Recognition of a helical repeat surface by a minibinder

A site that mixes hydrocarbon with charge poses a double problem. A binder must cover the nonpolar patches while accommodating the acidic and basic groups beside them, which give up water at a cost. Here the site belongs to the pentacotripeptide-repeat region of a PRORP domain-containing protein from Pentapetalae, and the binder is a 64-residue chain that presents two helices to it. All structures and statements about binding come from computation, not experiment.

Target sequence: MISAFCRGGCFEEAKQLARDFEAKYDKYDVVLLNSMLCAYCRTGDMESVIHVMRKLDELAISPDYNTFHILIKYFRKEKMYMLAYRTMVDMHKKGHQPEEELCSSLIFHLGKMRAHSEALCLQHVKDIAKDRCAMPFMRKFFIF

Starting binder sequence: QKALKRFLIRIIAAIIRRLIALGDDDDDDDDDFFSSGSIAIIIKYLKSIYDFAMDQLEKLAKKQ

Predicted structure:
Amino acid sequence: MISAFCRGGCFEEAKQLARDFEAKYDKYDVVLLNSMLCAYCRTGDMESVIHVMRKLDELAISPDYNTFHILIKYFRKEKMYMLAYRTMVDMHKKGHQPEEELCSSLIFHLGKMRAHSEALCLQHVKDIAKDRCAMPFMRKFFIF
Amino acid sequence: QKALKRFLIRIIAAIIRRLIALGDDDDDDDDDFFSSGSIAIIIKYLKSIYDFAMDQLEKLAKKQ
């Protein structure tokens, strides 16, 4: 009971500190943006999550592995499986390999919502991690 | 200086991530009332470090 209230207080304090920083500074790096993104995701502040994503584009900051991982987990938690899918495809295009559990989880949910071509795409992404000697030519067929 | 500014920003990022980790570390379903007072103290401590880092950043901006 009390620890659940303290847990929510920690996330809200993290969000408030992120907002306070944004109010005073307009220069960022990807490490700070990831921390802010985590705070906004944990508090369910979708508007602020979208704001950070736009900031990445405006400032031409390259998302890193952690950026993608945070977003995919948040979108899955919010049951936004198509956004999670698109984020995972972009993660893979950028050369970062998603965790197998995330791939399997999204494949399952995409199948349930009849997004079969998206599920097949992620099955290929998952299989590439297992087949390190994969043929690059065949990979081009599935990634596009 | 650029290096010091980047370091202070990384401290702020670390403080935000530590607050998130505090919430995540308390993921045991059992109510552990012993940790609630300690969490509040840690939050105050982290906020004081945040305030110090923000003050240092402000001083660097004035120096330029």
């Amino acid at each position: 009971m009390i620890s659940a209230f303290c847990r929510g207080g920690c996330f809200e304090e993290a969000k408030q500190l992120a907002r306070d920083f944004e109010a005073k500074y307009d220069k960022y790096d990807v490490v700070l943006l990831n921390s802010m993104l985590c705070a906004y995701c944990r508090t369910g502040d979708m508007e602020s999550v979208i704001h950070v994503m736009r900031k990445l584009d405006e400032l031409a900051i390259s998302p890193d592995y952690n950026t993608f991982h945070i977003l995919i987990k948040y979108f899955r938690k919010e049951k936004m499986y198509m956004l999670a899918y698109r984020t995972m495809v972009d993660m893979h295009k950028k050369g970062h390999q998603p965790e197998e559990e995330l791939c399997s989880s999204l494949i399952f949910h995409l199948g349930k919502m009849r997004a079969h071509s998206e599920a097949l795409c992620l099955q290929h992404v998952k299989d590439i991690a297992k087949d390190r000697c994969a043929m690059p030519f065949m990979r081009k067929f599935f990634i596009f | 200086q650029k290096a010091l500014k980047r370091f202070l920003i990384r401290i702020i990022a670390a403080i935000i991530r530590r607050l998130i980790a505090l919430g995540d570390d308390d993921d045991d379903d059992d109510d552990d009332f012993f940790s609630s007072g300690s969490i509040a103290i840690i939050i105050k401590y982290l906020k004081s470090i945040y305030d110090f880092a923000m003050d240092q950043l402000e001083k660097l901006a004035k120096k330029q």

Each design is made from the best so far, called the reference, and compared with it. Substitutions are always in the binder, and the starting sequence is the first reference.

The first design makes Ala13→Gly in the first helix, where alanine rests against target Val31 and Leu32 and has a backbone-mediated hydrogen bond to Ser35. The predicted effect on affinity is detrimental. The variant has no dependable placement on the target, perhaps because glycine both removes a packing methyl group and makes the helix more flexible.

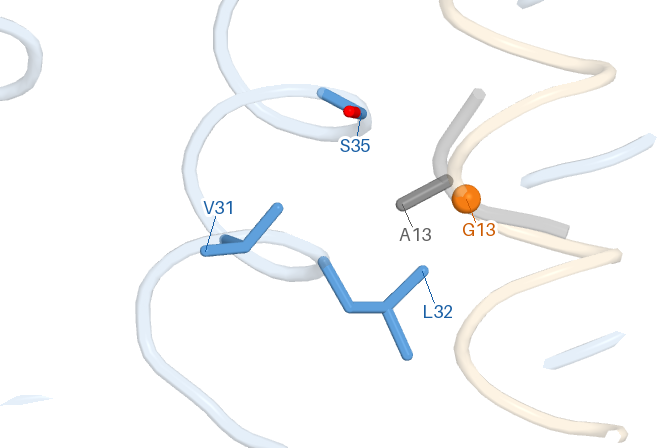
Ala13→Gly beside target Val31, Leu32 and Ser35, with the old side chain gray, the new one orange and target residues blue, as in all close-ups. These views use one predicted model apiece and draw its polar contacts as dashes; the text counts only contacts that most of the models share.

Ile39→Leu rearranges a second-helix side chain that lies against target Cys6. Once it is introduced, the modelled interaction persists essentially unaltered. Leucine reaches Cys10 as well as Cys6, and binder Met54 gains a backbone-mediated hydrogen bond to target Tyr25. Either isomer apparently serves, and the reference keeps isoleucine.

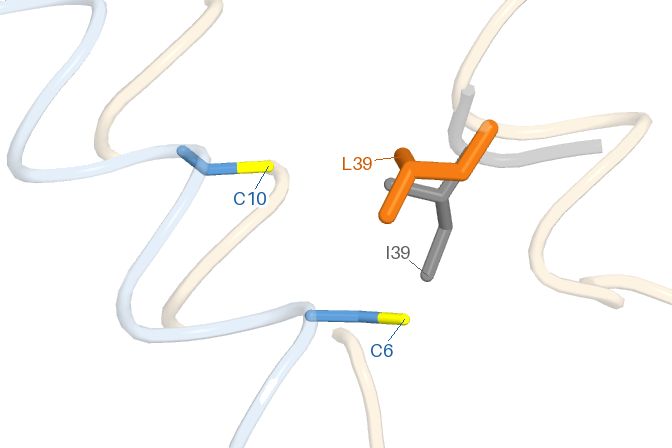
Ile39→Leu beside target Cys6 and Cys10.

The next design combines Ile12→Met and Lys47→Tyr. The isoleucine contacts target Phe21, while the lysine, on the second helix, forms a salt bridge with target Glu13. With both substitutions, predicted binding comes out far weaker than for the reference, and no reliable bound arrangement emerges. Tyrosine cannot supply the positive charge, and methionine is more flexible than isoleucine, but their shares of the loss cannot be separated.

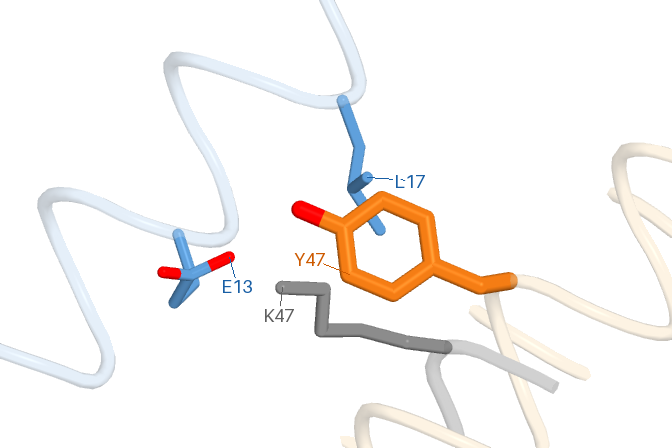
Lys47→Tyr, overlaid on the reference pose, with target Glu13 and Leu17.

Leu22→Met alters a first-helix residue that only grazes target Cys10. Checked in silico, it looks like a large downgrade, with the binder's position left uncertain. So marginal a contact does not explain the result.

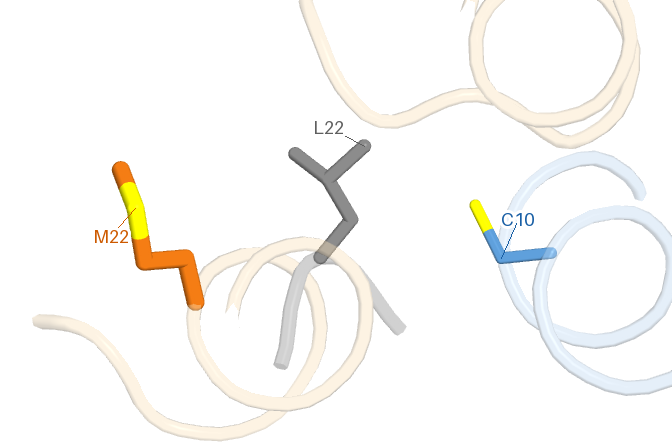
Leu22→Met, overlaid on the reference pose, with target Cys10.

Arg10→Trp is paired with Ser36→Val. The arginine lies against target Val31 and forms a salt bridge with Asp29, whereas the serine, on the second helix, brushes target Ile2 and Cys6. This variant is predicted to be less able to bind, and its docking is ill defined. Losing the partner for Asp29 is a plausible cause, although valine may also contribute.

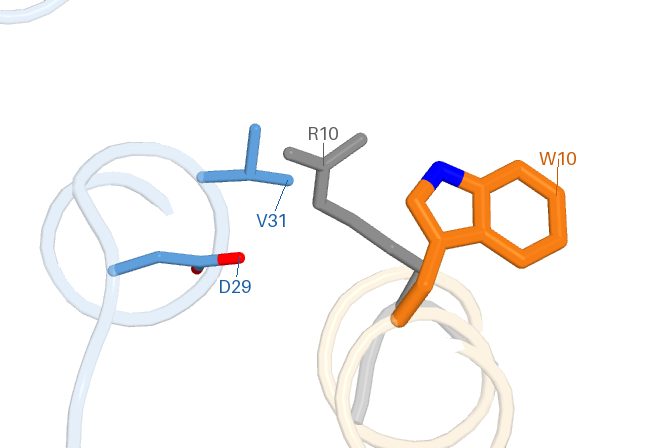
Arg10→Trp beside target Asp29 and Val31.

Ala13→Gly returns together with Leu19→Arg. Besides removing the methyl group beside target Val31 and Leu32, this replaces a first-helix leucine that covers target Glu13, Ala14 and Leu17. The computed effect on affinity is severely detrimental, and no trustworthy complex results. The loss exceeds that with glycine alone, which suggests that a long, charged side chain fits poorly at position 19, even with a glutamate nearby.

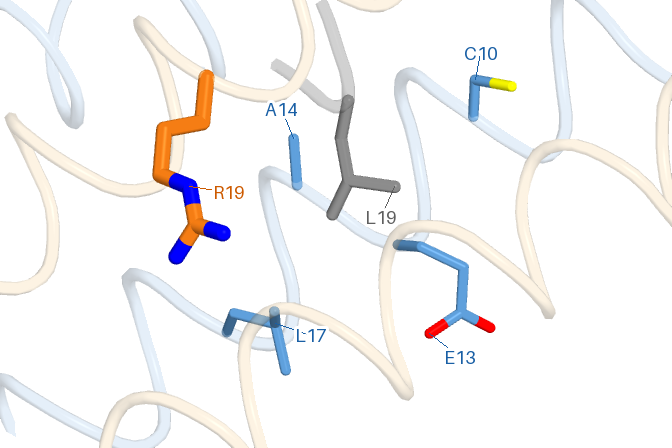
Leu19→Arg, overlaid on the reference pose, with target Cys10, Glu13, Ala14 and Leu17.

Lys5→Glu reverses a charge early in the first helix, where the lysine sits close to target Lys27. Once it is introduced, the predicted interaction strengthens. Glutamate forms a salt bridge with Lys27 and both contacts and hydrogen-bonds to Tyr25, while binder Met54 and Glu58 give up interactions with that tyrosine. Turning repulsion into attraction is the likely benefit. This design becomes the reference.

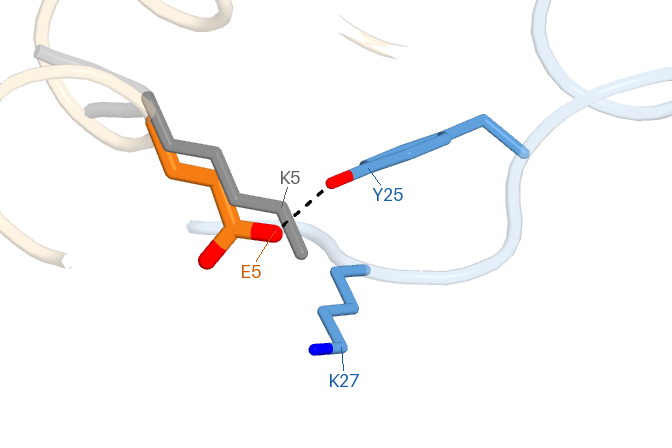
Lys5→Glu beside target Tyr25 and Lys27.

Phe33→Arg and Lys47→Asp both fall in the second helix. The phenylalanine has no consistent contact with the target, and the lysine pairs with target Glu13. With these substitutions, modelled binding comes out far weaker than for the reference, without a credible bound geometry. Aspartate would set one acid near another, but losing phenylalanine might also disturb the binder's own fold.

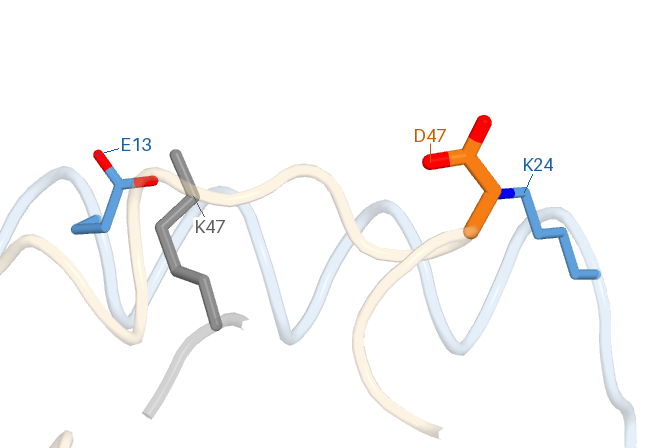
Lys47→Asp, overlaid on the reference pose, with target Glu13 and Lys24.

Ile16→Val shortens a side chain in the middle of the first helix that meets target Ala18 and Ser35. In the calculation it looks like a major downgrade. Valine keeps Ser35 but no longer reaches Ala18. Although only one carbon is removed, the likely consequence is a gap in a closely fitted part of the interface.

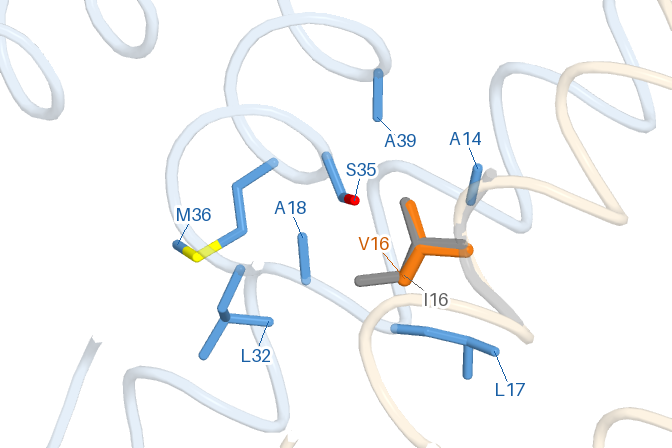
Ile16→Val among target Ala14, Leu17, Ala18, Leu32, Ser35, Met36 and Ala39.

Met54→Phe and Leu57→Tyr put rings on successive turns of the second helix. The methionine contacts target Phe21 and Lys24, and the leucine contacts Tyr25. The variant is expected to be much less able to bind, and it cannot be positioned with assurance. Rigid rings may crowd a surface that is already aromatic, though neither is tested alone.

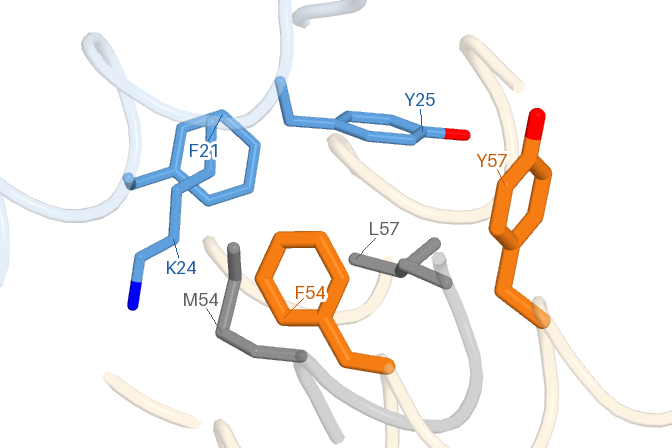
Met54→Phe and Leu57→Tyr, overlaid on the reference pose, with target Phe21, Lys24 and Tyr25.

Leu19→Val accompanies Ala61→Arg. The leucine covers target Glu13, Ala14 and Leu17, while the alanine, near the end of the second helix, scarcely reaches target Tyr25. The predicted effect on affinity is beneficial. Valine trades Leu17 for Cys10, which binder Ile43 ceases to contact, and arginine lies along Tyr25 and forms a salt bridge with Asp26. The new ion pair is an appealing explanation, but the credit belongs to the substitutions jointly. Both enter the reference.

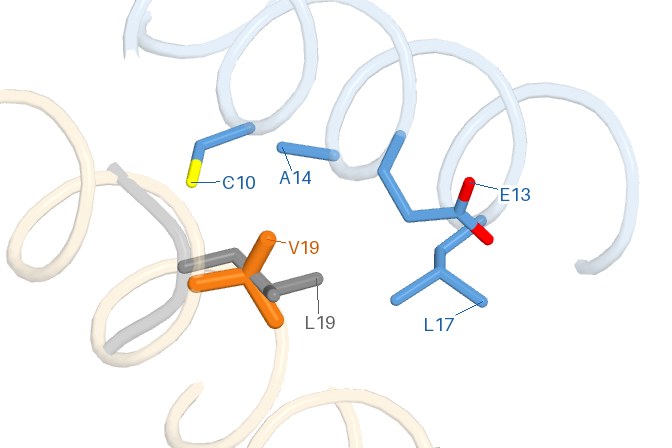
Leu19→Val beside target Cys10, Glu13, Ala14 and Leu17.

Ala13→Gly is now made in this updated reference, where alanine still sits against target Val31 and Leu32. Once it is introduced, the modelled interaction weakens. The hydrogen bond to Ser35 survives, but the nonpolar contacts disappear, as do those of binder Arg10 with target Val31 and binder Asp24 with target Phe11. The methyl group seems to help seat the whole helix, and alanine stays.

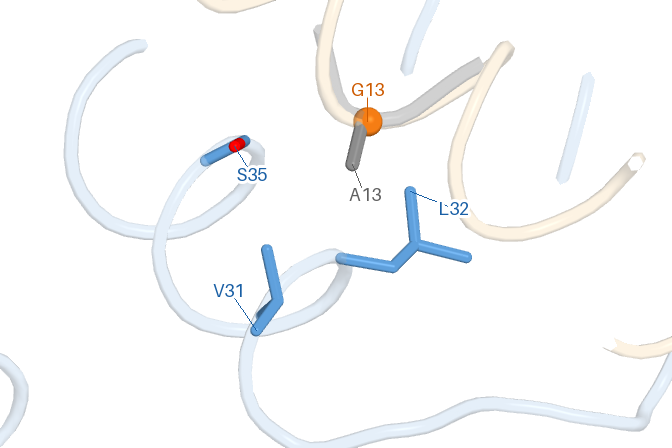
Ala13→Gly beside target Val31, Leu32 and Ser35.

Glu58→Leu replaces a second-helix acid that is only in glancing contact with target Tyr25. With leucine, predicted binding comes out stronger than for the reference. The new side chain merely skims Lys24 and Tyr25, so contacts offer little explanation, though leucine's greater preference for a helix may help. The substitution is carried forward.

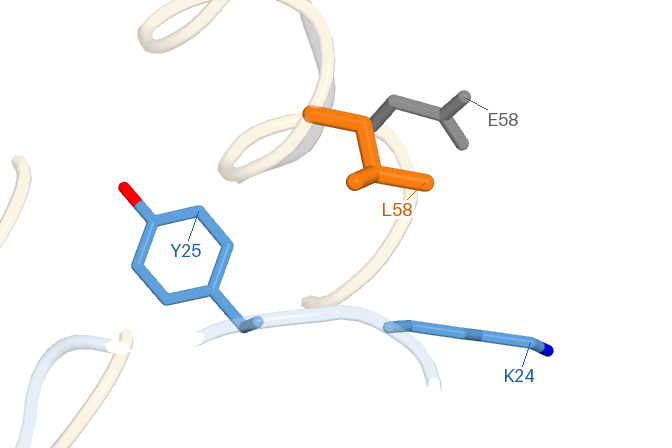
Glu58→Leu beside target Lys24 and Tyr25.

Glu5→Gln neutralizes the side chain that pairs with target Lys27 and hydrogen-bonds to Tyr25. Examined computationally, it looks like a large downgrade. Glutamine finds no lasting partner and the binder shifts, with its Ile9, Arg10 and Arg17 losing contact with target Lys27, Asp29 and Ser35, respectively. Since the amide is nearly the same shape as the acid, the negative charge itself appears to matter, beyond simple relief of the original repulsion.

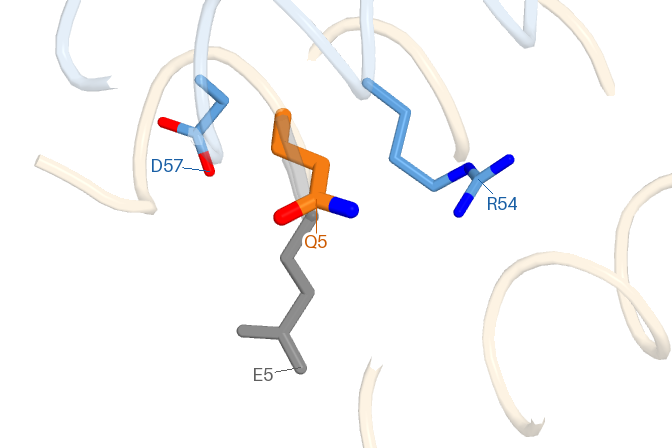
Glu5→Gln, with the earlier binder overlaid on the new pose and target Arg54 and Asp57 drawn.

Ile20→Val trims a first-helix residue surrounded by target Phe11, Ala14, Cys38 and Ala39. The variant is predicted to be about as able to bind as the reference. Valine loses Ala14 but holds the others, and binder Arg17 moves its contact from target Ser35 to Cys38. This patch seems more forgiving than the one around position 16. Isoleucine is retained.

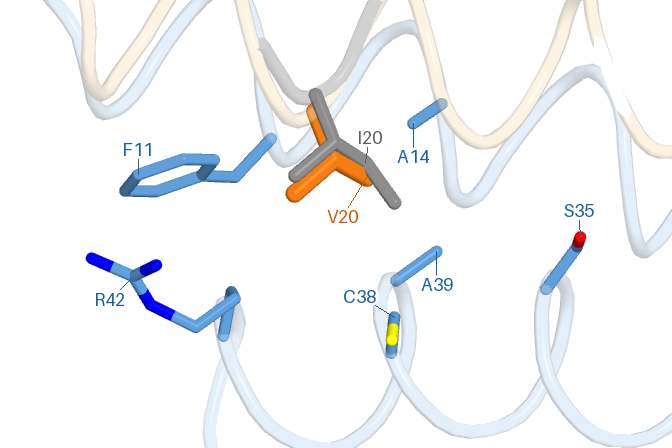
Ile20→Val among target Phe11, Ala14, Ser35, Cys38, Ala39 and Arg42.

Ser36→Gln lengthens the polar residue that brushes target Ile2 and Cys6. No appreciable effect on affinity is expected. Glutamine makes similarly faint contact with Phe5 and Cys6, as might be anticipated at an exposed rim, and the reference keeps serine.

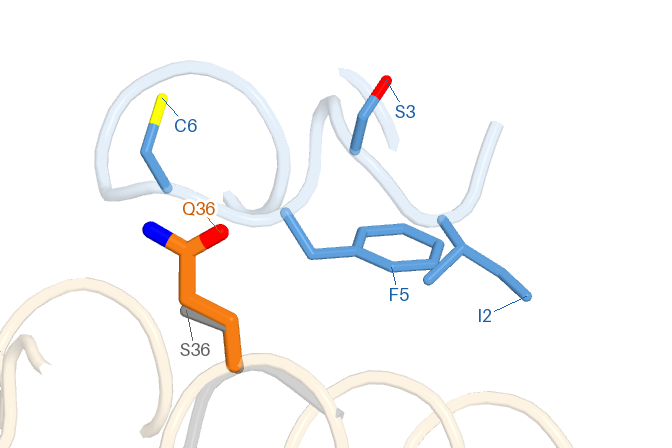
Ser36→Gln near target Ile2, Ser3, Phe5 and Cys6.

Leu57→Lys places a charge where leucine rests on target Tyr25. Once it is introduced, the predicted interaction weakens sharply, and the model settles on no convincing complex. Lysine probably replaces the compact hydrocarbon surface poorly. Together with the earlier design containing tyrosine here, this suggests a preference for an aliphatic side chain of moderate size.

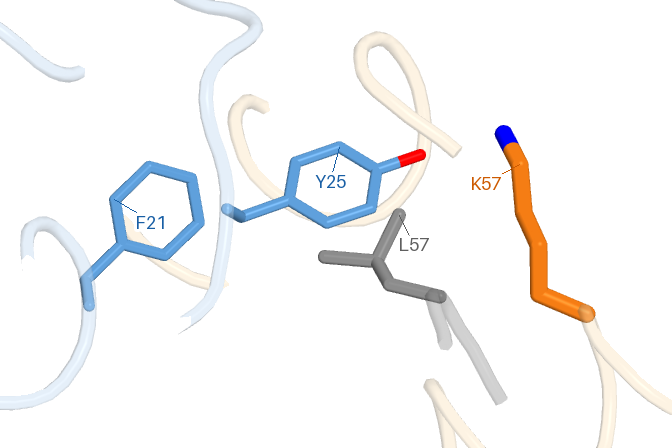
Leu57→Lys, overlaid on the reference pose, with target Phe21 and Tyr25.

Arg17→Gln removes the charge from a first-helix residue lying against target Ser35. With glutamine, computed binding comes out about equal to that of the reference. The contact remains and a hydrogen bond to Ser35 is added, perhaps merely replacing one to water. Arginine stays.

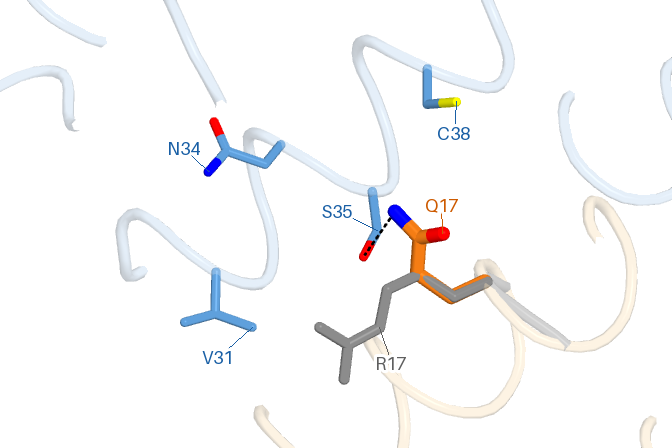
Arg17→Gln near target Val31, Asn34, Ser35 and Cys38.

The best design overall carries Lys5→Glu, Leu19→Val, Glu58→Leu and Ala61→Arg. It is predicted to bind far better than the starting sequence, and its interface is modelled with confidence.

Final binder sequence: QKALERFLIRIIAAIIRRVIALGDDDDDDDDDFFSSGSIAIIIKYLKSIYDFAMDQLLKLRKKQ

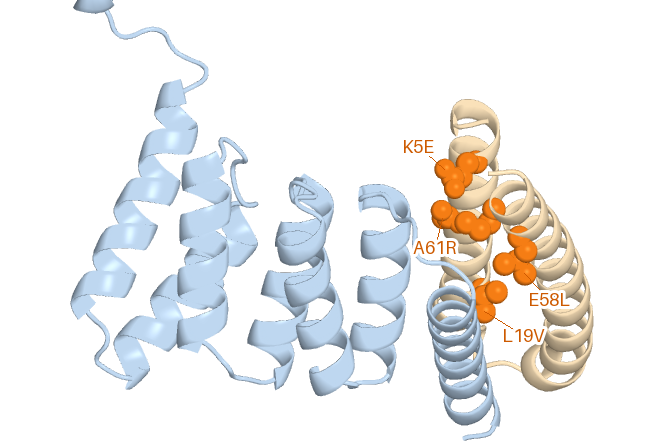
The final complex, with the target pale blue, the binder pale orange and side chains that differ from the start as orange spheres.

For this target, the predictions favor a closely fitted nonpolar stripe along the binder's first helix. Ile9 and Ala13 meet target Leu32, Ile12 meets Phe21, and Ile16 reaches Leu17, Ala18 and Ser35. Positions 19 and 20 suit branched aliphatic residues, with valine acceptable at either. On the second helix, Tyr50 hydrogen-bonds to the backbone of target Leu17 and Phe21, Met54 covers Phe21, and Leu57 covers Tyr25. Leucine is preferred to glutamate at 58, while positions 17, 36 and 39 tolerate the alternatives tried.

Around this core the predictions favor complementary charges, most clearly an acid at binder position 5 facing target Lys27. Binder Arg10, Asp24, Lys47 and Arg61 pair with target Asp29, Arg42, Glu13 and Asp26, respectively, although their individual worth is not isolated. The models argue against lysine or glutamine at 5, glycine at 13, valine at 16, methionine at 22 and lysine at 57. On the weaker evidence of combined substitutions, they also discourage arginine at 19, paired aromatic rings at 54 and 57, and loss of the positive charge at 10 or 47.